# Fitting a nanobody to a greasy patch with charged edges

The site in this study poses a mixed chemical problem. Its helices display a stretch of hydrophobic side chains bordered by lysines, aspartate and glutamates. A binder has to cover the greasy part while leaving each nearby charge with either water or a suitable partner.

The target is general odorant-binding protein 19d-like from Staphylinoidea, and the sequence used may be a single domain of it. The binder is a nanobody.

Target sequence: MHYFTFVYVLVIATLASVQAEDNKVSKEKLREAAMIIVNDCKEKEGASDEDIAALKEHKLPKSEKGLCMIQCLYNTIKIMKDGKFNKAGAIEVSSQALKGDEAKLTKMKEVMNECEKEIGETTGCQVAKLITECIAKHGKEFGITIPHMKSM

Starting nanobody: QVQLQESGGGLVQAGGSLRLSCAASGHTSSINIYGWFRQAPGKEREFVGAILWDFGITSYADSVKDRFTISRDNAKNTVYLEMNNLKPEDTAVYYCAAREFGSGSIYSSADYDYWGQGTQVTVSS

Predicted structure:
């Protein structure tokens, strides 16, 4: 399971949770909004086409600007705040992604507690890598299956 | 078809604040991206910021980040641009624009299909 797969699912879950209640948004519109957010972060952080290609290959970007793009995404969905891991936001996003599966949700909250301990007060774009790696490691333990992001 | 009408422009002193409104008559669920652009005399129209209507998610040009805020009022079909700490270089005609979702750029004026007539903002020293 590649790290990009978790980032994509978390973005989609966040978009589904914040949409207006009186206007149901199609799955196509959710995907399109996710792509707009990814492209916005690419432009803001100066990430390259190679950084995007790494995500399509289910890998973390190698460049610092590519990791800053991931931090931008995590700030947008509130998994990061003020350059740091935001456990409360991560739990909120996970609750939407795992809605209806209380056993997995309980385990994911434990994961977020462990990741908070591991990451601590570390700041900067590298925290996006630490978060992704920590969540991906424990994601395998919860059996979370996420479609590949083959086109953008 | 959506029709856009800006209001709230005017003259303001540097450091001041101004709130622009964009009324979107005929707003439909297919129109989901609203943008603010501005054009100073002798310059090309430039991106100021945008909002994804259904999600409330915003993006801003670097030159206005932390000073400008875009919001919307779903009940009034209206998008707002709150401009704080205004500078003389913010002087321009401000345009509201709208488009459907798609693969185009939120930063490119060419990718927006609906436009208002614009409202003048003048920031004096």
């Amino acid at each position: 399971m590649h790290y990009f797969t978790f980032v994509y699912v978390l973005v989609i879950a966040t978009l589904a949770s914040v949409q207006a209640e009186d206007n149901k948004v199609s799955k196509e519109k959710l995907r399109e909004a996710a792509m707009i957010i990814v492209n916005d972060c690419k432009e803001k952080e100066g990430a390259s086409d190679e950084d995007i290609a790494a995500l399509k290959e289910h890998k973390l970007p190698k460049s610092e600007k590519g990791l800053c793009m991931i931090q931008c995404l995590y700030n947008t969905i509130k998994i990061m705040k003020d350059g740091k891991f935001n456990k409360a936001g991560a739990i909120e996003v996970s609750s939407q992604a795992l809605k209806g599966d209380e056993a997995k949700l309980t385990k994911m909250k434990e994961v977020m507690n462990e990741c908070e301990k591991e990451i601590g007060e570390t700041t900067g774009c590298q925290v996006a890598k630490l978060i992704t790696e920590c969540i991906a490691k424990h994601g395998k333990e919860f059996g979370i299956t996420i479609p590949h992001m083959k086109s953008m | 078809q959506v029709q856009l009408q800006e209001s709230g422009g005017g003259l303001v002193q540097a450091g001041g604040s101004l709130r622009l409104s964009c009324a979107a008559s005929g707003h439909t669920s297919s129109i989901n991206i609203y943008g603010w652009f501005r054009q100073a005399p002798g310059k090309e129209r430039e991106f100021v910021g945008a909002i994804l209507w259904d999600f409330g998610i915003t993006s801003y040009a670097d030159s206005v980040k932390d000073r400008f805020t875009i919001s919307r009022d779903n009940a009034k079909n209206t998008v707002y641009l709150e401009m704080n700490n205004l500078k003389p270089e913010d002087t321009a005609v401000y345009y509201c624009a709208a488009r459907e979702f798609g693969s185009g750029s939120i930063y490119s004026s060419a990718d927006y299909d609906y436009w208002g007539q614009g409202t003048q903002v003048t920031v004096s020293s």

Residues are numbered sequentially along each chain, without an antibody numbering scheme. All structures and binding outcomes here are computational estimates, and none has been measured.

In the starting model, the nanobody uses all three of its binding loops, CDR1, CDR2 and CDR3. CDR1 lies by target Lys29 and Ile36, CDR2 reaches from around target Leu15 to Asp40, and CDR3 follows the target helix from Glu32 to Glu43. Each trial makes an edit to the current lead, meaning the best design so far.

## The hydrophobic face of CDR1 and CDR2

The first trial is Ile57Leu in the binder's CDR2, where isoleucine only grazes target Leu15, Ile37 and Thr76. Once the edit is made, the predicted interaction with the target is undermined, and the starting design stays the current lead. The model cannot place the variant reliably, so there are no new contacts to explain the loss. The two side chains are isomers, which suggests that the position of the branch matters.

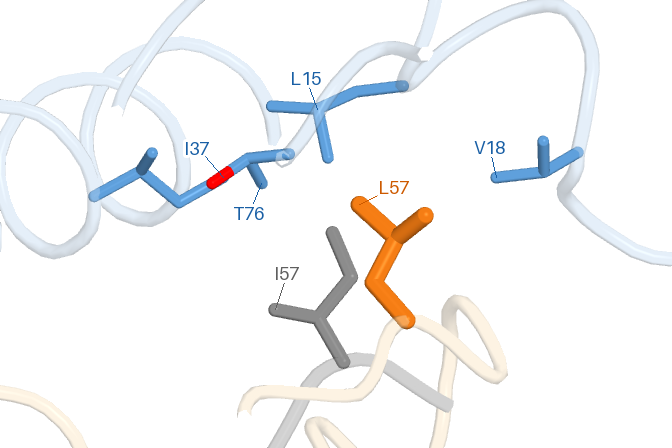
Ile57Leu, with the old side chain in gray, the new one in orange, and target Leu15, Val18, Ile37 and Thr76 in blue. Here and below, any dashes link polar atoms that lie close in one sampled model; the text counts only contacts that most of the models share.

Phe55Val changes a binder residue whose ring nestles among target Leu15, Val18, Gln19, Val25, Leu30 and Ala33. With valine, the binder is expected to bind less tightly, and the edit is dropped. No dependable arrangement of the complex emerges. Valine is hydrophobic too, but it probably cannot span the surface that the ring covers.

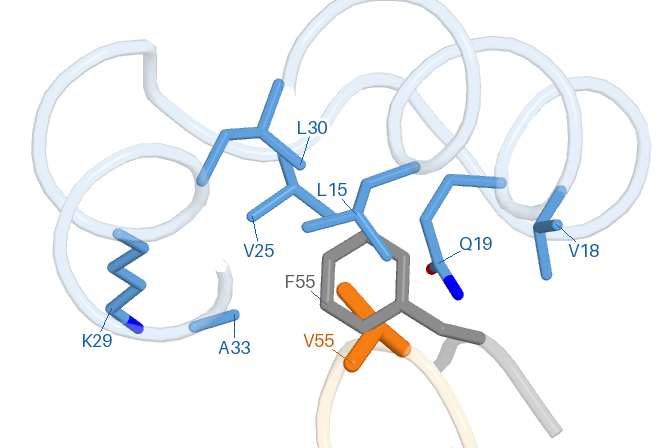
Phe55Val amid target Leu15, Val18, Gln19, Val25, Lys29, Leu30 and Ala33.

In CDR1, Ile33Trp replaces an isoleucine that rests against target Ile36. Versus the current lead, this variant is predicted to bind worse, so Ile33 stays. Its position on the target is uncertain, though one plausible reading is that the large, rigid indole does not fit where two isoleucines meet.

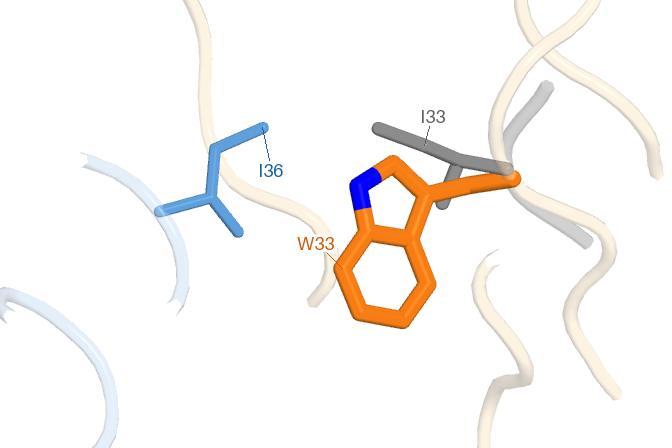
Ile33Trp beside target Ile36.

Back in CDR2, Leu52Ser swaps out a leucine that leans on target Ala33 and Ile36. Once serine is in place, the modelled interaction weakens, and the edit is set aside. The variant has no well-defined docking geometry. A short, polar side chain is probably poor cover for these nonpolar neighbors.

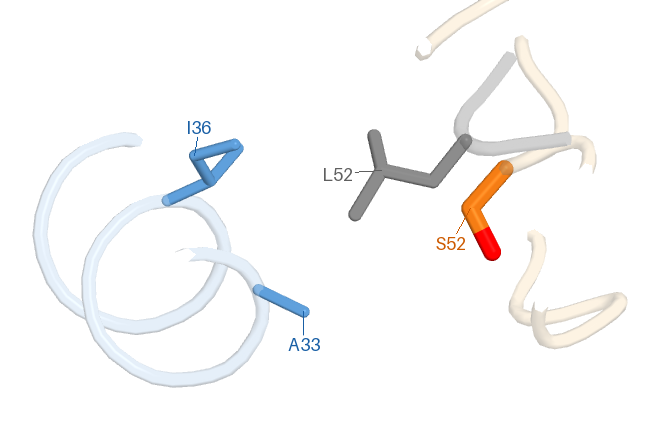
Leu52Ser with target Ala33 and Ile36.

Leu52Phe puts an aromatic ring in place of the same leucine, next to target Ala33 and Ile36. With phenylalanine, the binder is expected to hold less tightly, so leucine remains. Again the structure is too uncertain to read. Hydrophobicity alone seems insufficient here, perhaps because a flat ring is the wrong shape for the space.

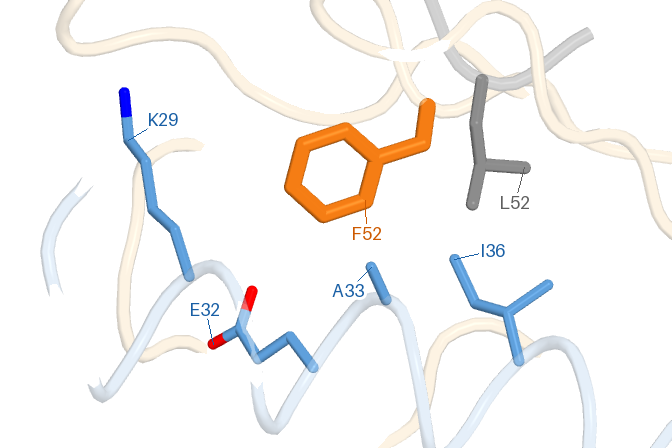
Leu52Phe near target Lys29, Glu32, Ala33 and Ile36.

## Around target Asp40 and the neighboring patch

Ile106Met alters a CDR3 residue that makes only glancing contact with target Ile36 and Asp40. Versus the current lead, the variant is computed to bind better, and it takes over as the lead. Met106 settles against both target residues, probably because its longer, unbranched chain reaches surface that isoleucine cannot. Elsewhere, binder Ser59 gains a hydrogen bond to target Lys44, while binder Tyr107 stops pressing against Asp40.

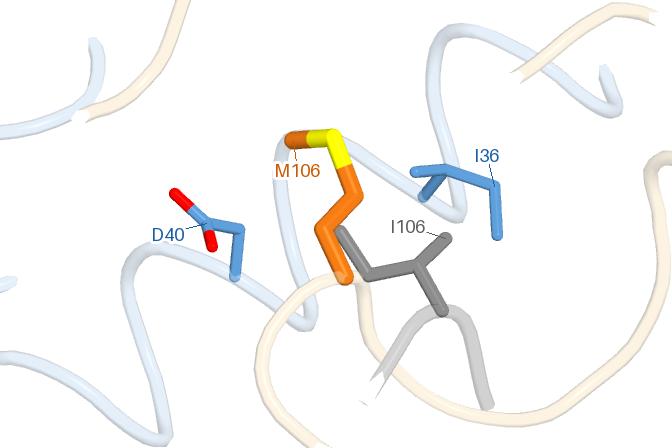
Ile106Met alongside target Ile36 and Asp40.

Ser59His replaces the CDR2 serine that now hydrogen-bonds to target Asp40 and Lys44. Once this edit is made, the predicted interaction is severely undermined, and serine is retained. The model offers no trustworthy placement for the variant. Histidine may give up the hydroxyl's bonds without supplying anything useful in return.

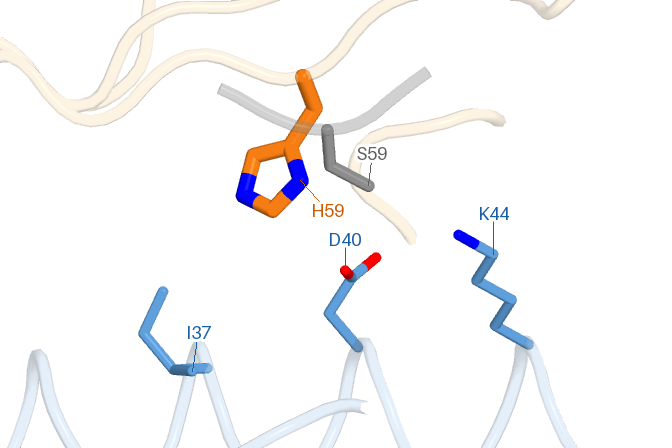
Ser59His with target Ile37, Asp40 and Lys44.

Phe55Ile returns to the binder ring seated among target Leu15, Val18, Gln19, Val25, Leu30 and Ala33. With isoleucine, the binder is expected to bind far less tightly, so the edit goes no further. Its contacts cannot be assigned with confidence. The likely trouble is that a compact, branched side chain lacks the ring's reach and broad face.

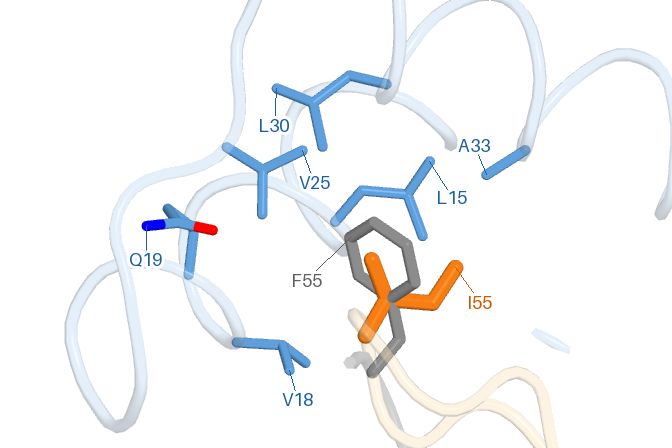
Phe55Ile among target Leu15, Val18, Gln19, Val25, Leu30 and Ala33.

In CDR3, Tyr107Arg replaces a tyrosine lying against target Glu43 and Lys44. Versus the current lead, the variant is predicted to bind far better, and Arg107 is carried forward with Met106. Arginine forms a salt bridge with target Asp40 and still lies along Lys44. That brings two positive charges close together, and binder Ser59 loses its hydrogen bond to Lys44. Pairing with the aspartate apparently outweighs both costs.

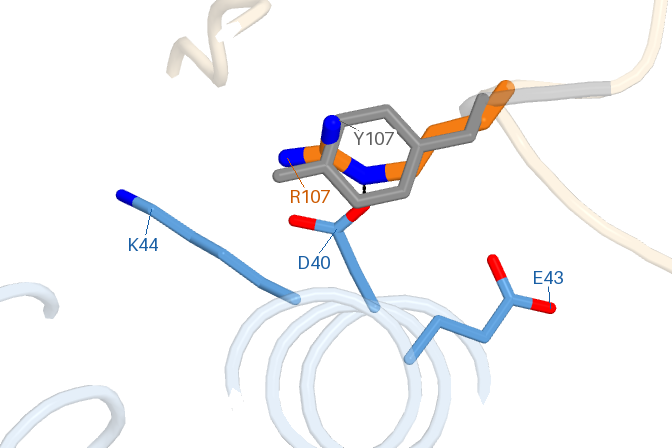
Tyr107Arg facing target Asp40, Glu43 and Lys44.

## CDR2 along the target helices

Leu52Met edits a binder leucine that, in the current lead, rests on target Ile37. Once it is made, the computed interaction is about as strong as before, and the lead keeps its leucine. Methionine touches target Ala33 and Ile36 as well as Ile37. A flexible, nonpolar chain seems acceptable here, although the wider contact brings no clear gain, possibly because holding that chain still has a cost.

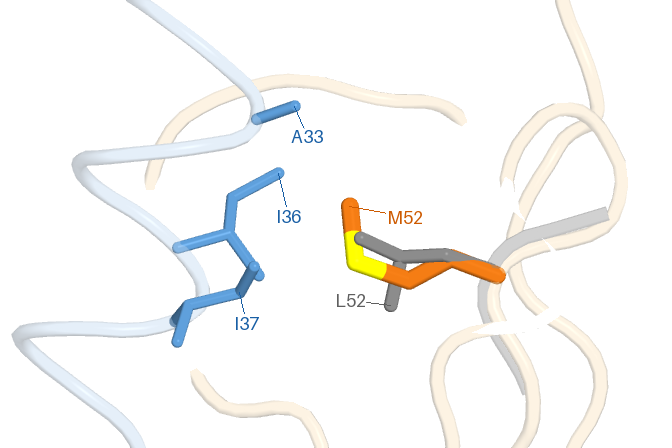
Leu52Met next to target Ala33, Ile36 and Ile37.

Ser59Gly removes the binder side chain that hydrogen-bonds to target Asp40. With glycine, the binder is expected to bind less tightly, and the edit is discarded. Position 59 no longer keeps any consistent contact with the target, though binder Arg107 now nestles against Asp40. The likely cost is a contact lost without replacement, and glycine may also loosen the backbone.

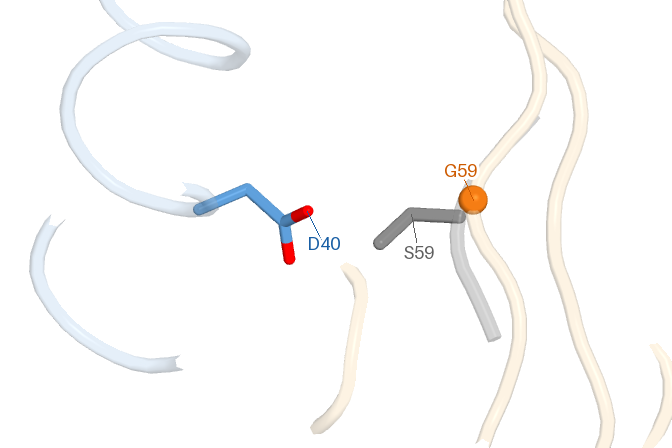
Ser59Gly opposite target Asp40.

Phe55Thr puts a small, partly polar residue where the binder's ring meets target Leu15, Val18, Gln19, Val25, Leu30 and Ala33. Versus the current lead, it binds worse in the prediction, so phenylalanine stays. Threonine reaches only Leu15. Binder Ile57 also picks up Leu15, and binder Arg107 picks up target Glu43, but these additions apparently cannot make up for the hydrophobic surface left uncovered.

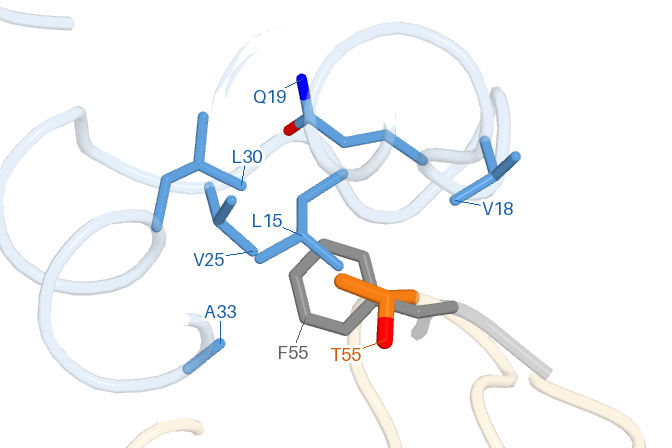
Phe55Thr with target Leu15, Val18, Gln19, Val25, Leu30 and Ala33.

Ser59Phe exchanges the binder's hydroxyl, and its hydrogen bond to target Asp40, for a large ring. Once the edit is made, the predicted interaction is roughly preserved, and the current lead is unchanged. Phe59 leans on target Ile37, and binder Asp54 gains a salt bridge to target Lys29. Meanwhile, binder Ile57 loses its contact with Ile37, and Arg107 its packing against target Lys44. This looks like an even trade, suggesting that the serine's bond can be spared when other contacts compensate.

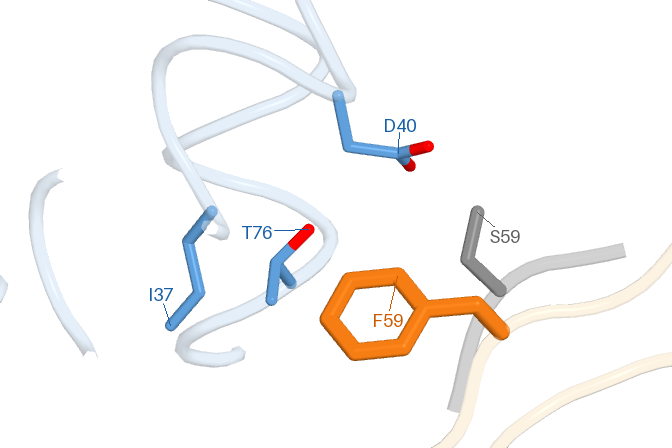
Ser59Phe near target Ile37, Asp40 and Thr76.

Leu52Tyr introduces a phenol ring where the binder's leucine touches target Ile37. With tyrosine, the binder is expected to bind much less tightly, and the edit is rejected. Tyr52 contacts target Ala33 and Ile36 instead of Ile37, and binder Asp54 loses touch with target Val25. Taken with the phenylalanine result at position 52, this suggests that a rigid ring disturbs how CDR2 sits.

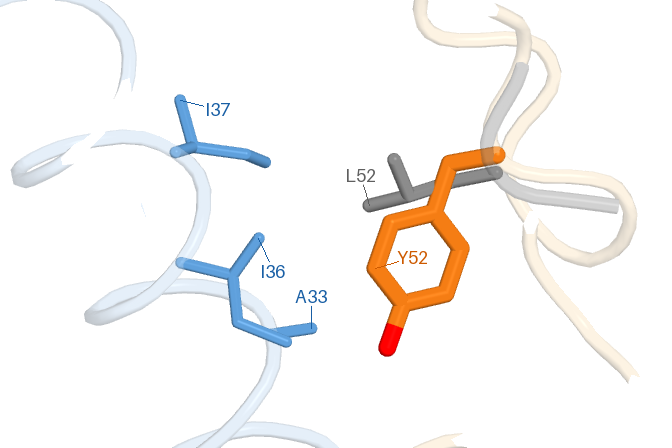
Leu52Tyr beside target Ala33, Ile36 and Ile37.

Phe55Leu keeps a sizeable nonpolar side chain where the binder's ring contacts target Leu15, Val18, Gln19, Val25, Leu30 and Ala33. Versus the current lead, the variant is modelled to bind worse and is not kept. Leucine holds on to Leu15 and Val18 alone. Binder Ile57 gains contact with Leu15, but binder Phe101 loses target Ala33, and binder Lys65 comes close to the like-charged target Lys44. Even leucine appears too small to stand in for the ring.

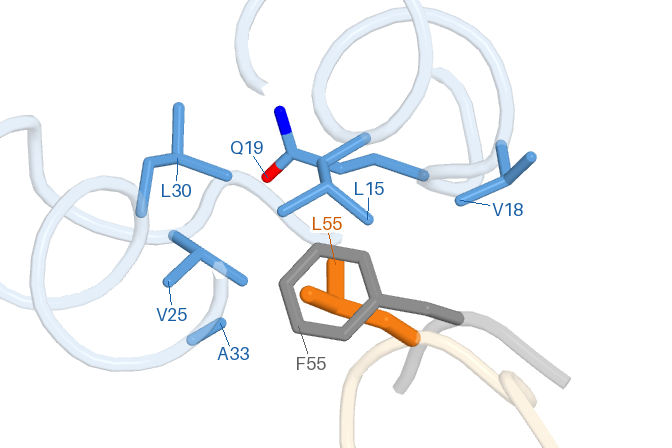
Phe55Leu amid target Leu15, Val18, Gln19, Val25, Leu30 and Ala33.

## CDR3 and CDR1 at the polar rim

Gly102Leu adds a side chain to a CDR3 position that only brushes target Glu32 and Ile36. Once it is made, the predicted interaction is strengthened, and Leu102 joins Met106 and Arg107 in the current lead. Leucine lies against target Lys29 and Glu32, plausibly using the nonpolar stems of these charged residues.

The surroundings shift as well. Target Lys29 gains a hydrogen bond from binder Asn32 and a salt bridge from binder Asp54, and Met106 reaches target Ile37. Binder Ile33 lets go of target Ile36, and binder Phe101 of Lys29 and Ala33. The benefit may come from this resettling as well as from leucine's own contacts.

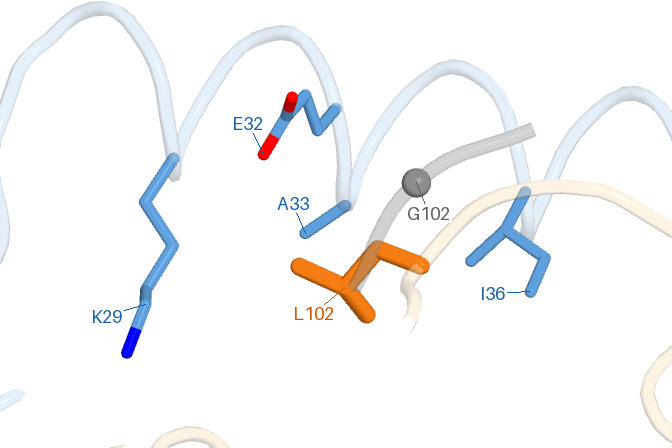
Gly102Leu with target Lys29, Glu32, Ala33 and Ile36.

Further along CDR3, Ser105Pro replaces a serine that hydrogen-bonds to target Glu43. With proline, the binder is expected to bind less tightly, so serine stays. Proline sits against target Asn39, Asp40 and Glu43, and binder Asp62 gains a salt bridge to target Lys44, while Met106 slips off target Ile37. Proline cannot donate a hydrogen bond and it constrains the loop, either of which could outweigh the added contact.

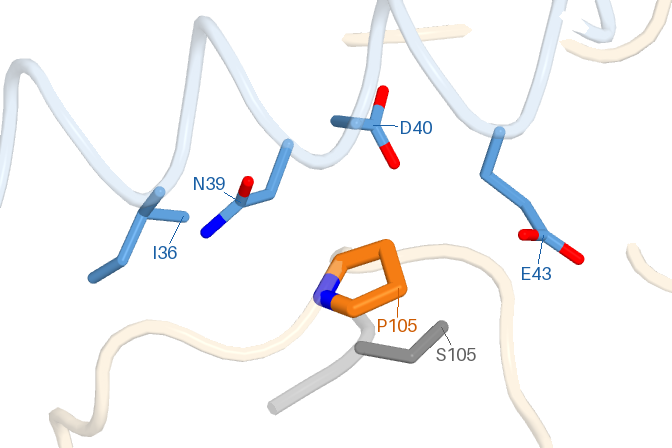
Ser105Pro alongside target Ile36, Asn39, Asp40 and Glu43.

In CDR1, Asn32Asp places a negative charge on a residue that hydrogen-bonds to target Lys29. Versus the current lead, the variant is predicted to bind about equally well, and asparagine is retained. Asp32 forms a salt bridge with Lys29, but the backbone hydrogen bond between binder Ser29 and that lysine disappears. Binder Leu52 also loses target Ala33, and Met106 loses target Ile37. Since Lys29 already pairs with binder Asp54, another acid may add only enough to offset these losses.

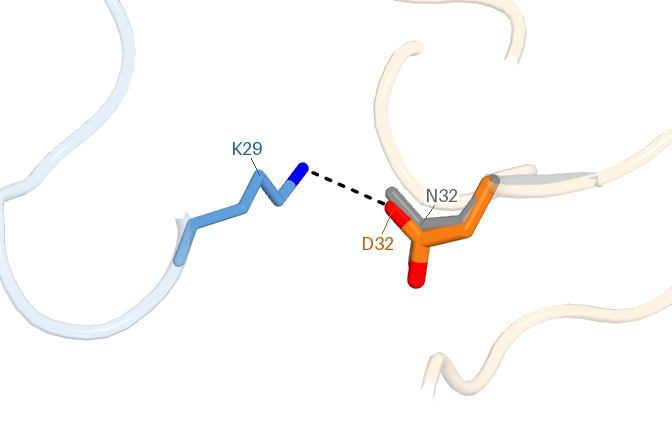
Asn32Asp facing target Lys29.

## What this target wants from a binder

The best design overall carries Gly102Leu, Ile106Met and Tyr107Arg, all in CDR3. It is predicted to bind far better than the starting nanobody, and its interface is modelled with confidence.

Final nanobody: QVQLQESGGGLVQAGGSLRLSCAASGHTSSINIYGWFRQAPGKEREFVGAILWDFGITSYADSVKDRFTISRDNAKNTVYLEMNNLKPEDTAVYYCAAREFLSGSMRSSADYDYWGQGTQVTVSS

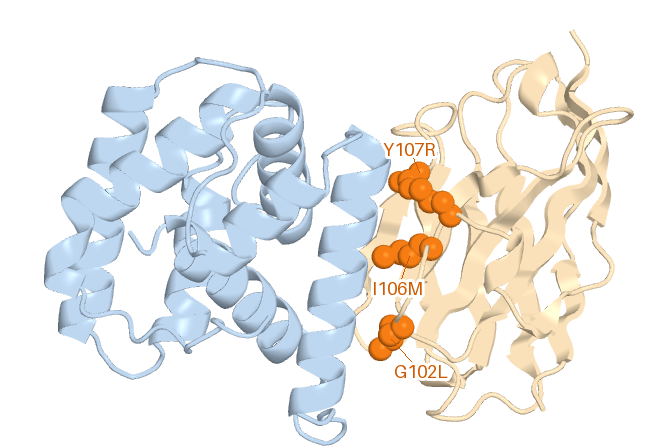
The whole final complex, with the target in pale blue, the binder in pale orange, and the side chains changed by Gly102Leu, Ile106Met and Tyr107Arg as orange spheres.

On the hydrophobic patch, the predictions favor a close match of shape. Binder position 55 does best with phenylalanine, which spans the target surface from Leu15 to Ala33. Position 52 suits a nonpolar, nonaromatic chain, either leucine or methionine. Isoleucine is preferred at 33 and 57, although only one alternative was tried at each.

In CDR3, the predictions reward nonpolar side chains that turn glancing contacts into full ones: leucine at 102 against target Lys29 and Glu32, and methionine at 106 against target Ile36, Ile37 and Asp40.

At the charged edges, they strongly favor arginine at binder position 107 as a partner for target Asp40. Serine suits position 105, opposite target Glu43, and also position 59, where phenylalanine does about as well. Target Lys29 is served by binder Ser29, Asn32 and Asp54, and an extra acid at 32 brings no clear benefit.

The changes to avoid, on these predictions, are smaller side chains at binder position 55, rings or serine at 52, histidine or glycine at 59, and proline at 105. A new contact or salt bridge is best judged together with whatever it displaces elsewhere in the interface.